The starting design is a helical minibinder of 84 residues that lays its second and third helices against loops of a nucleotidyltransferase domain-containing protein from Eubacteriales.

Target sequence: MINWRLKMSLEDVDLEAGILSDLQKLAAKFHLKELIIFGSRADGTASDVSDVDLAVKGYGSPMVRADFEEAVKNLPVLLMFDIVDYDSILVSDVLRKEIDEKGILLYQNTF

Starting binder: MIEEIEKLIEEYKKKHEIYKELGLKEHAINSALLVKKLQKILKKLKKGEEPEEVLEIQFNKLIEKAEYVFSVAEERLEEELKNN

Predicted starting complex, target first:
């Protein structure tokens, strides 16, 4: 069975298009494997002021993680971004299942 | 500090409406966010749940970030107007 949550349309993401583009550009700049949005912005329950929950696959190193997360923090917007390292989450963890089931793929490195 | 925060909330509620009418989406979104964040600090001040010194630091950091955010929004608007 295909994991439809990771392949859902970007149209379902409740986030301003400029911010979305900025996140995609940062994911590409830092060569992340995947950037995934989940939580209220992915399931249609967000308000304009809701936090943005992001998961990353494939940071590659702690230095890349620190630099990427700092760059997101410095985006010119008053939103708060909560970023988790998907690869460090235990497979049985409820959070990983939530990301797999409700997450929407924002960026994927195609090589 | 309460009176200052209340003045800023009123100012940015008005700016939010103006930015919406002008179609300045980036300015409007960040005005609404600033109002919400200021209201949260104001609520904490009135409840007395945290030391005023801590809330002053939170307020100052918020204002510093907001100044940066709006300066970037203005730069982007100026660039757009020059190109159109």
């Amino acid at each position: 069975m295909i994991n439809w949550r990771l392949k859902m349309s970007l149209e379902d993401v409740d986030l301003e298009a400029g911010i979305l583009s900025d996140l995609q550009k940062l994911a590409a700049k830092f060569h992340l494997k995947e950037l995934i949005i989940f939580g209220s912005r992915a399931d249609g329950t967000a308000s304009d002021v809701s936090d943005v929950d992001l998961a990353v696959k494939g940071y590659g190193s702690p230095m890349v993680r620190a630099d990427f997360e700092e760059a997101v923090k410095n985006l010119p917007v008053l939103l708060m971004f909560d970023i988790v390292d998907y690869d460090s989450i235990l497979v049985s963890d409820v959070l990983r299942k939530e990301i797999d089931e409700k997450g929407i793929l924002l960026y994927q490195n195609t090589f | 500090m309460i009176e200052e925060i209340e003045k800023l909330i009123e100012e940015y509620k008005k700016k939010h409406e103006i930015y919406k009418e002008l179609g300045l989406k980036e300015h409007a979104i960040n005005s609404a966010l600033l109002v919400k964040k200021l209201q949260k600090i104001l609520k904490k001040l009135k409840k007395g749940e945290e030391p005023e010194e801590v809330l002053e630091i939170q307020f100052n950091k918020l204002i510093e970030k907001a100044e940066y955010v709006f300066s970037v929004a203005e730069e982007r608007l100026e660039e757009e107007l020059k190109n159109n």

On binder helix 2, L33 nestles against target V49, L78 and L79, while N30 and K37 hydrogen bond to the target's L78 backbone. I29 touches target E16, and K36 touches target V49. On helix 3, Y68, V69 and V72 gather around target P76, and K65 bonds to the backbone of target K73. All structures and binding effects here, however plausible, are computed and not measured.

The first candidate makes three replacements: N to Q at position 30, L to M at 33 and K to E at 65. The short version is likely much worse binding. No reliable pose emerges, so the new contacts are unknown. The set disturbs the hydrophobic contact at 33 and both backbone-bonding positions 30 and 65 at once, so no single replacement can be blamed.

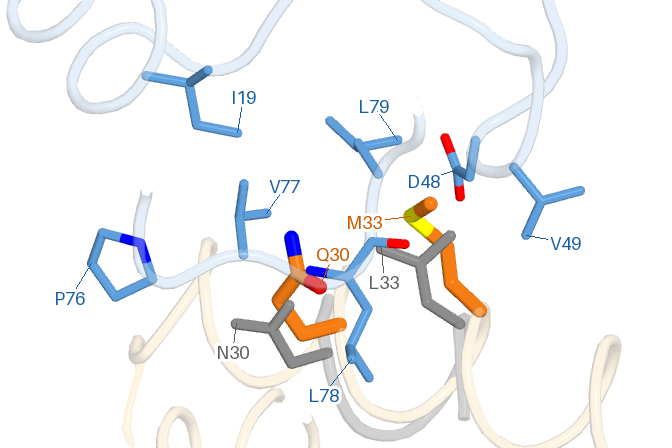
Binder L33M and N30Q, overlaid on the earlier pose near target V49 and P76 to L79, with old side chains gray, new ones orange and target residues blue. Only one of the repeated predictions is pictured each time, with dashes for its possible hydrogen bonds; the text counts only contacts that most of the models share.

Next come N to R at position 30, L to K at 33 and K to E at 37. Predicted affinity falls sharply, again without a dependable pose. Putting a charge among target V49, L78 and L79 could be costly, as could offering glutamate to the backbone that binder K37 bonds to, but these effects cannot be separated.

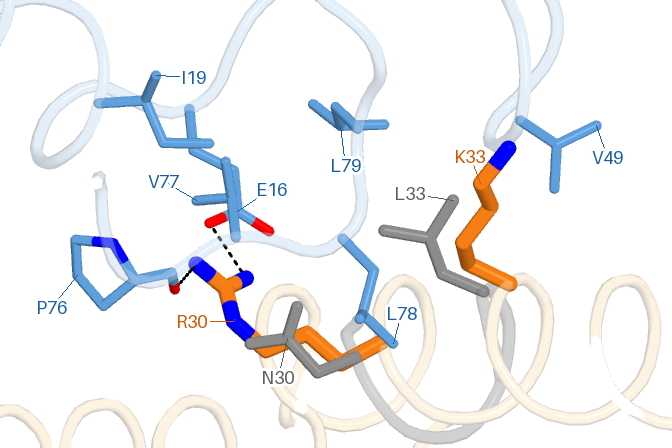
Binder L33K and N30R near target E16, V49 and P76 to L79.

Replacing K with H at position 37 yields a tighter predicted binder. Histidine keeps the hydrogen bond to the target's L78 backbone and trades packing on L78 for packing on M80, although binder N30 loses its contact with target V77. A ring that can both hydrogen bond and lie against methionine plausibly suits this spot better than a flexible lysine. H37 joins the parent sequence, meaning the best design so far, on which each new candidate is built.

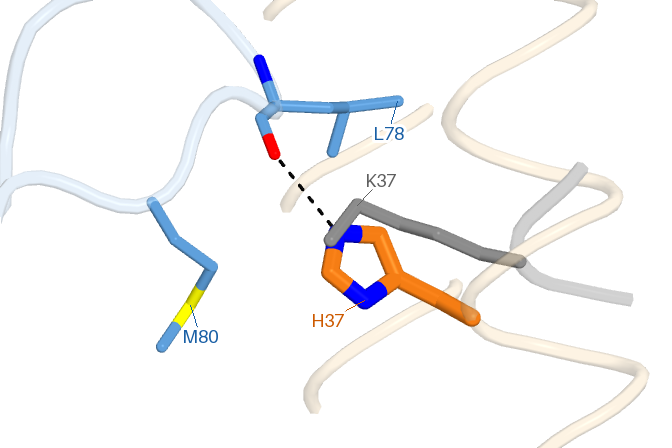
Binder K37H beside target L78 and M80.

If the binder takes on A to L at position 66, on helix 3, its engagement will likely be impaired. Alanine only grazes target L78, and leucine does no more. The contacts do not explain the loss, though the extra bulk may fit poorly within the binder. Alanine stays.

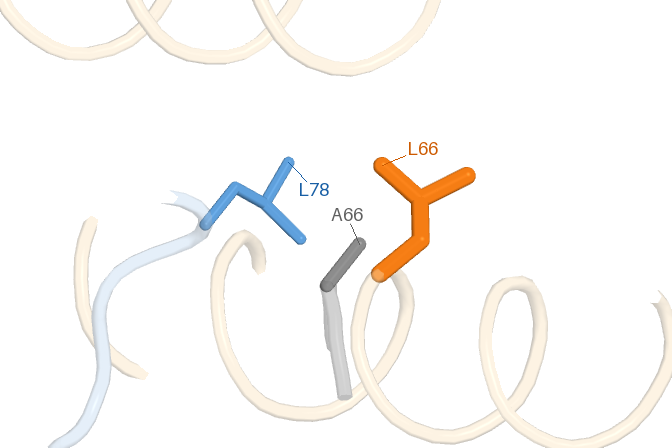
Binder A66L beside target L78.

With Y to F at position 68, the parent sequence is predicted to be roughly matched. Either ring rests on target P76, suggesting that the hydroxyl adds little. Elsewhere, binder K36 and K40 pick up target M80, while K36 leaves target V49 and V72 leaves target P76. The parent keeps its tyrosine.

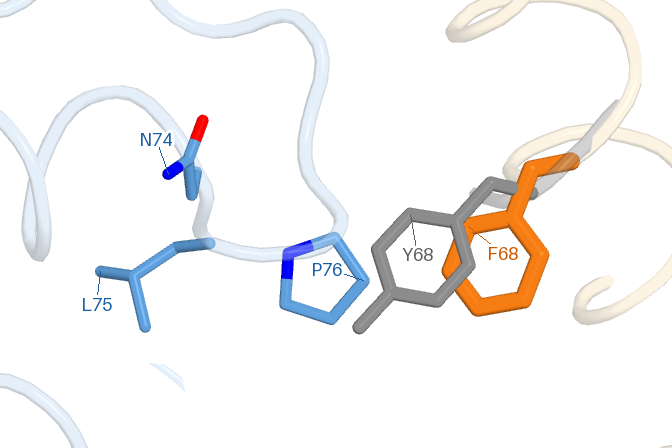
Binder Y68F beside target N74, L75 and P76.

For E to Q at position 26, on helix 2, the short version is likely no change. Glutamate just brushes target P76, and glutamine makes no lasting contact, so removing the charge seems to matter little. Binder K36 and V72 again lose target V49 and P76 respectively, at no evident cost. The replacement is not kept.

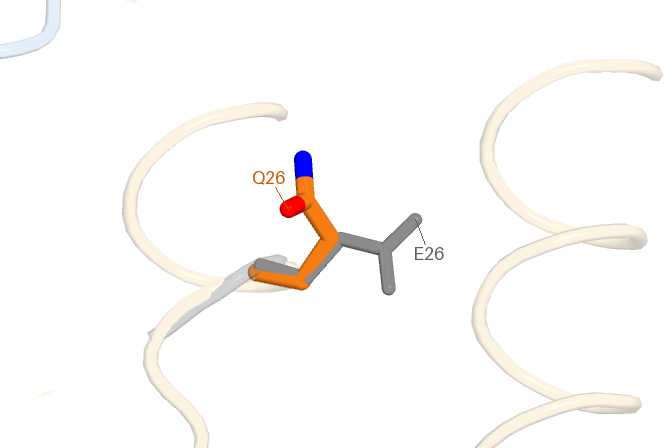
Binder E26Q, with the old binder overlaid on the new pose and no target residue near enough to draw.

Changing L to E at position 33 lowers predicted affinity drastically. Leucine sits among target V49, L78 and L79, whereas the glutamate variant has no trustworthy pose. Burying a carboxylate against those nonpolar side chains probably costs more than the interface can repay, and nearby target D48 may add repulsion. Leucine stays.

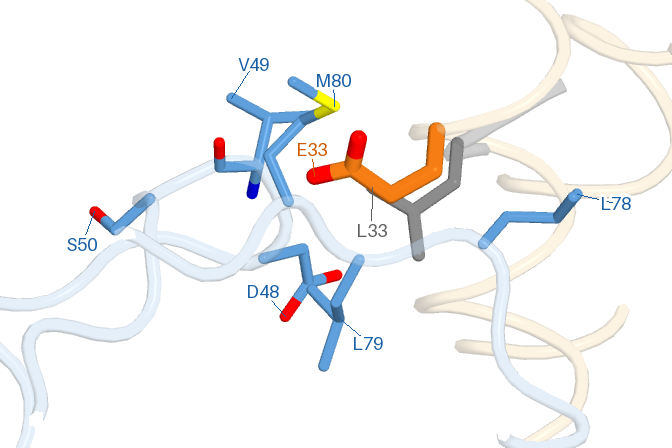
Binder L33E between target D48 to S50 and L78 to M80.

K to Y at position 65 yields a binder predicted to be about equivalent to the parent sequence. In the parent, lysine bonds to the backbone of target K73, L75 and V77 and lies along target L78. Tyrosine keeps all of this except the bond to V77. A hydrogen bond donor on a long, partly nonpolar side chain appears sufficient, even without a charge. K65 is retained.

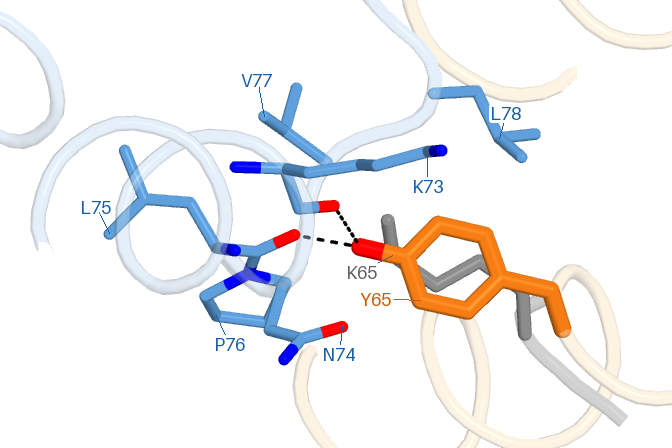
Binder K65Y beside target K73 to L78.

If the binder takes on H to L at position 37, K to Y at 65 and V to E at 69 together, engagement will likely be severely impaired. The variant cannot be placed with confidence. Since Y65 is tolerated alone, suspicion falls on the other two. Leucine cannot make histidine's side-chain bond to the target's L78 backbone, and glutamate puts a charge where valine covers target P76, V77 and L78.

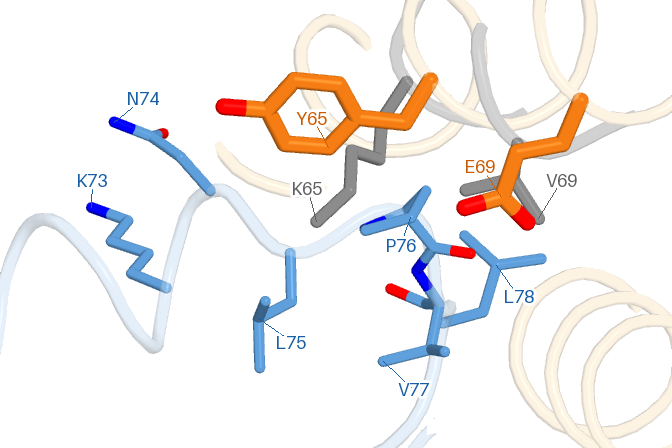
Binder K65Y and V69E, overlaid on the earlier pose beside target K73 to L78.

Against a candidate with L to Y at position 33, H to R at 37 and V to T at 72, the parent sequence is predicted to be by far the better binder. There is no credible pose to inspect. Tyrosine may crowd leucine's site, arginine may not reproduce histidine's fit against target M80, and threonine adds polarity beside target P76. Any of these could contribute.

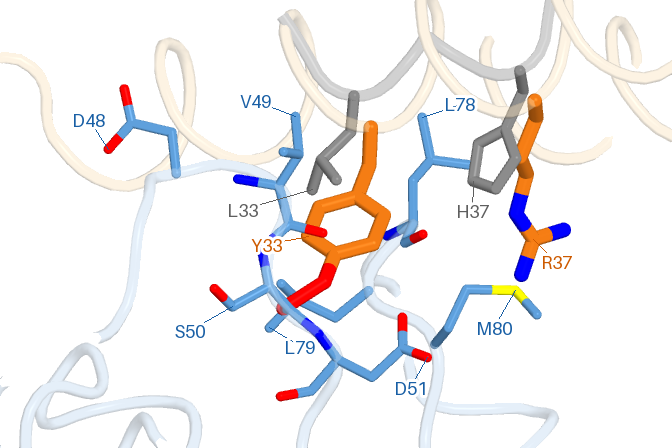
Binder L33Y and H37R near target D48 to D51 and L78 to M80.

The short version for L to V at position 33 is likely no change. Valine reaches the same target residues, V49, L78 and L79, so a somewhat smaller aliphatic side chain seems to serve as well. With no advantage, it is not carried forward.

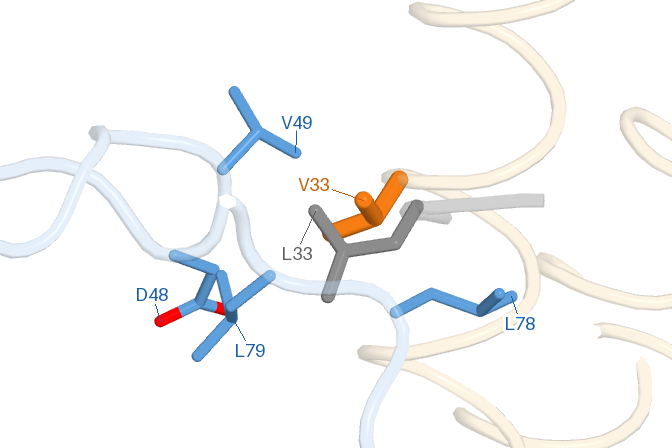
Binder L33V among target D48, V49, L78 and L79.

With N to Q at position 30 alone, predicted affinity rises. In the current parent, asparagine only skims target V77 and L78. Glutamine packs against V77 and hydrogen bonds to the L78 backbone, presumably because the extra methylene brings its amide within easier reach. Q30 enters the parent sequence. It was also in the first candidate, which shows how a combination can conceal a useful replacement.

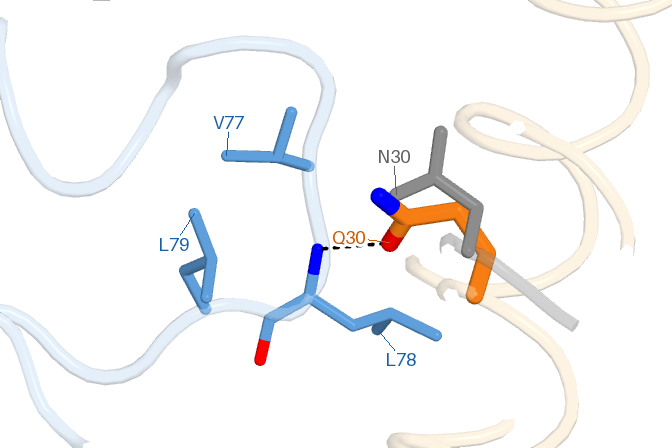
Binder N30Q beside target V77, L78 and L79.

K to Y at position 36 yields a much looser predicted binder. In this parent, lysine bonds to the backbone of target V49 and forms a salt bridge with target D51. Tyrosine merely leans on V49, and binder I29 also loses target D48. Ring packing appears a poor substitute for a positive donor beside this acidic loop, so lysine stays.

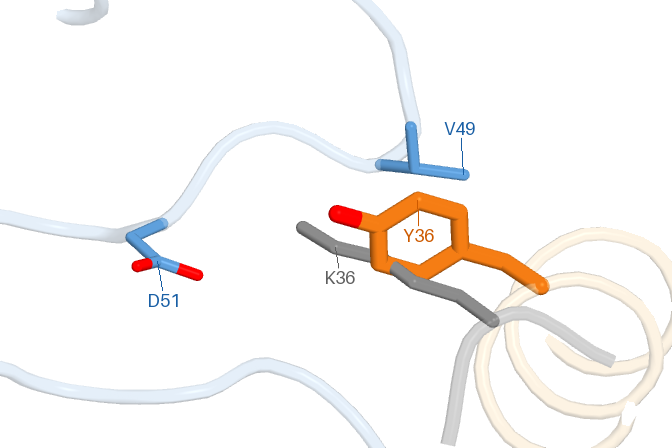
Binder K36Y beside target V49 and D51.

If the binder takes on Q to A at position 30, A to Q at 32 and R to L at 76, engagement will likely be preserved. A30 gives up the bond to the target's L78 backbone and the packing on V77, while Q32 gains packing on target V49. Binder position 76 goes from a glancing contact to nothing steady. Elsewhere, binder K25 pairs with target D48, and K36 and H37 meet target M80, but V69 and V72 slip off target P76. Gains and losses may cancel, and the parent is unchanged.

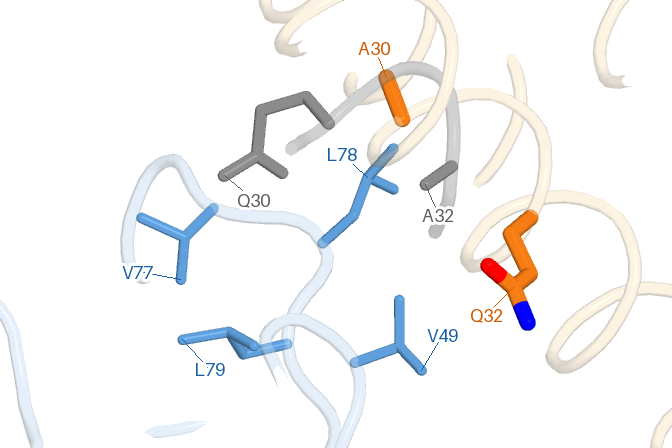
Binder Q30A and A32Q near target V49 and V77 to L79.

If L to F at position 33 goes ahead, the parent sequence is expected to remain much the better binder. Phenylalanine retains target V49, L78 and L79 and adds M80, which binder K36, H37 and K40 also touch, while I29 loses target D48. The added contacts do not explain the drop. Since valine is tolerated, one inference is that the ring is too bulky and shifts how helix 2 sits.

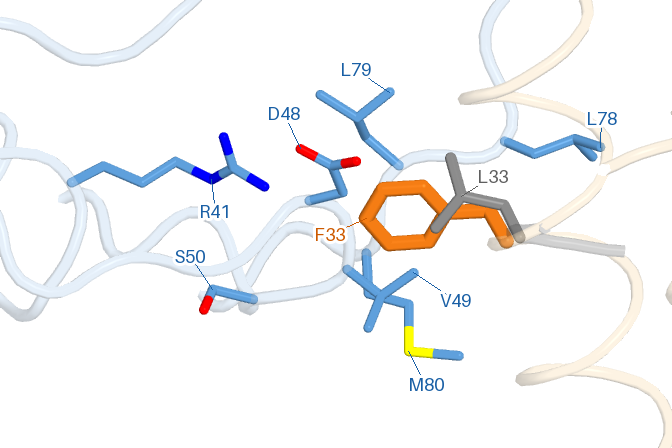
Binder L33F near target R41, D48 to S50 and L78 to M80.

For E to S at position 26, A to R at 73 and E to Q at 74, the short version is likely better binding. S26 hydrogen bonds to target E16, where glutamate only brushed target V77. Binder R73 reaches the backbone of target P76, which alanine never steadily touched, and H37 packs on target M80. Position 74 has no stable contact before or after. The new bonds are a plausible cause, perhaps helped by shedding negative charge, but no replacement is isolated. All three enter the parent sequence.

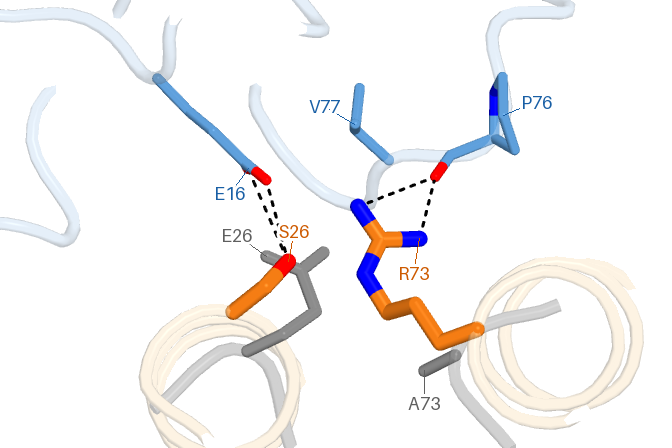
Binder E26S and A73R near target E16, P76 and V77.

With K to R at position 7, predicted affinity holds about level. Neither side chain makes lasting contact from this helix 1 position, and the charge is the same, so there is little reason for a difference. Lysine is kept.

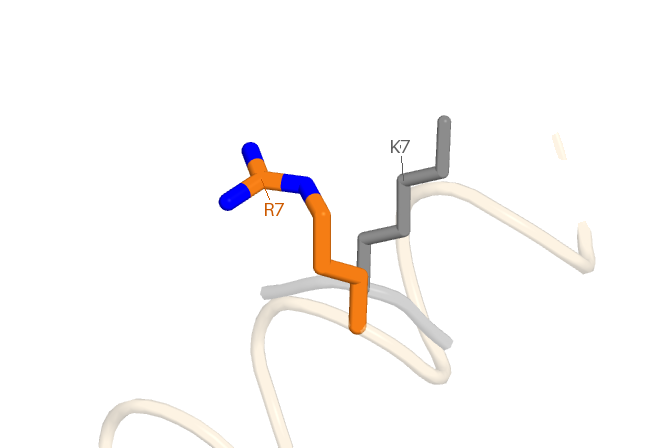
Binder K7R, with no target residue near enough to draw.

The best design overall therefore carries E26S, N30Q, K37H, A73R and E74Q. It is predicted to bind far better than the start, with a confidently modelled interface.

Final binder: MIEEIEKLIEEYKKKHEIYKELGLKSHAIQSALLVKHLQKILKKLKKGEEPEEVLEIQFNKLIEKAEYVFSVRQERLEEELKNN

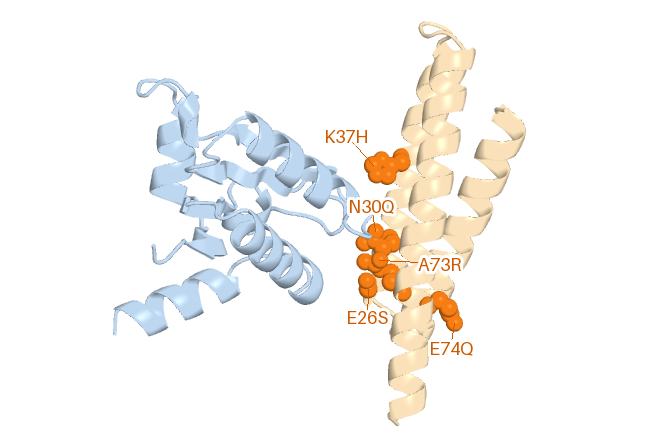
The final complex, with the target pale blue, the binder pale orange and side chains that differ from the start as orange spheres.

The predictions favor a binder that covers the target's nonpolar P76 to M80 loop while hydrogen bonding to its exposed backbone. Binder position 33 needs a modest aliphatic side chain, leucine or valine, against target V49, L78 and L79. Valines at 69 and 72 and an aromatic ring at 68 cover target P76, while binder L34 and A66 border target L78.

Around that core, the predictions favor hydrogen bond donors with the right reach: Q30 and H37 for the target's L78 backbone, lysine or tyrosine at 65 for the backbone of target K73 and L75, and K36 for the target's V49 loop. S26 facing target E16 and R73 facing target P76 are supported only as a set with Q74. Avoid glutamate or phenylalanine at 33, tyrosine at 36 and leucine at 66, and be wary of combinations that put charge into the nonpolar core.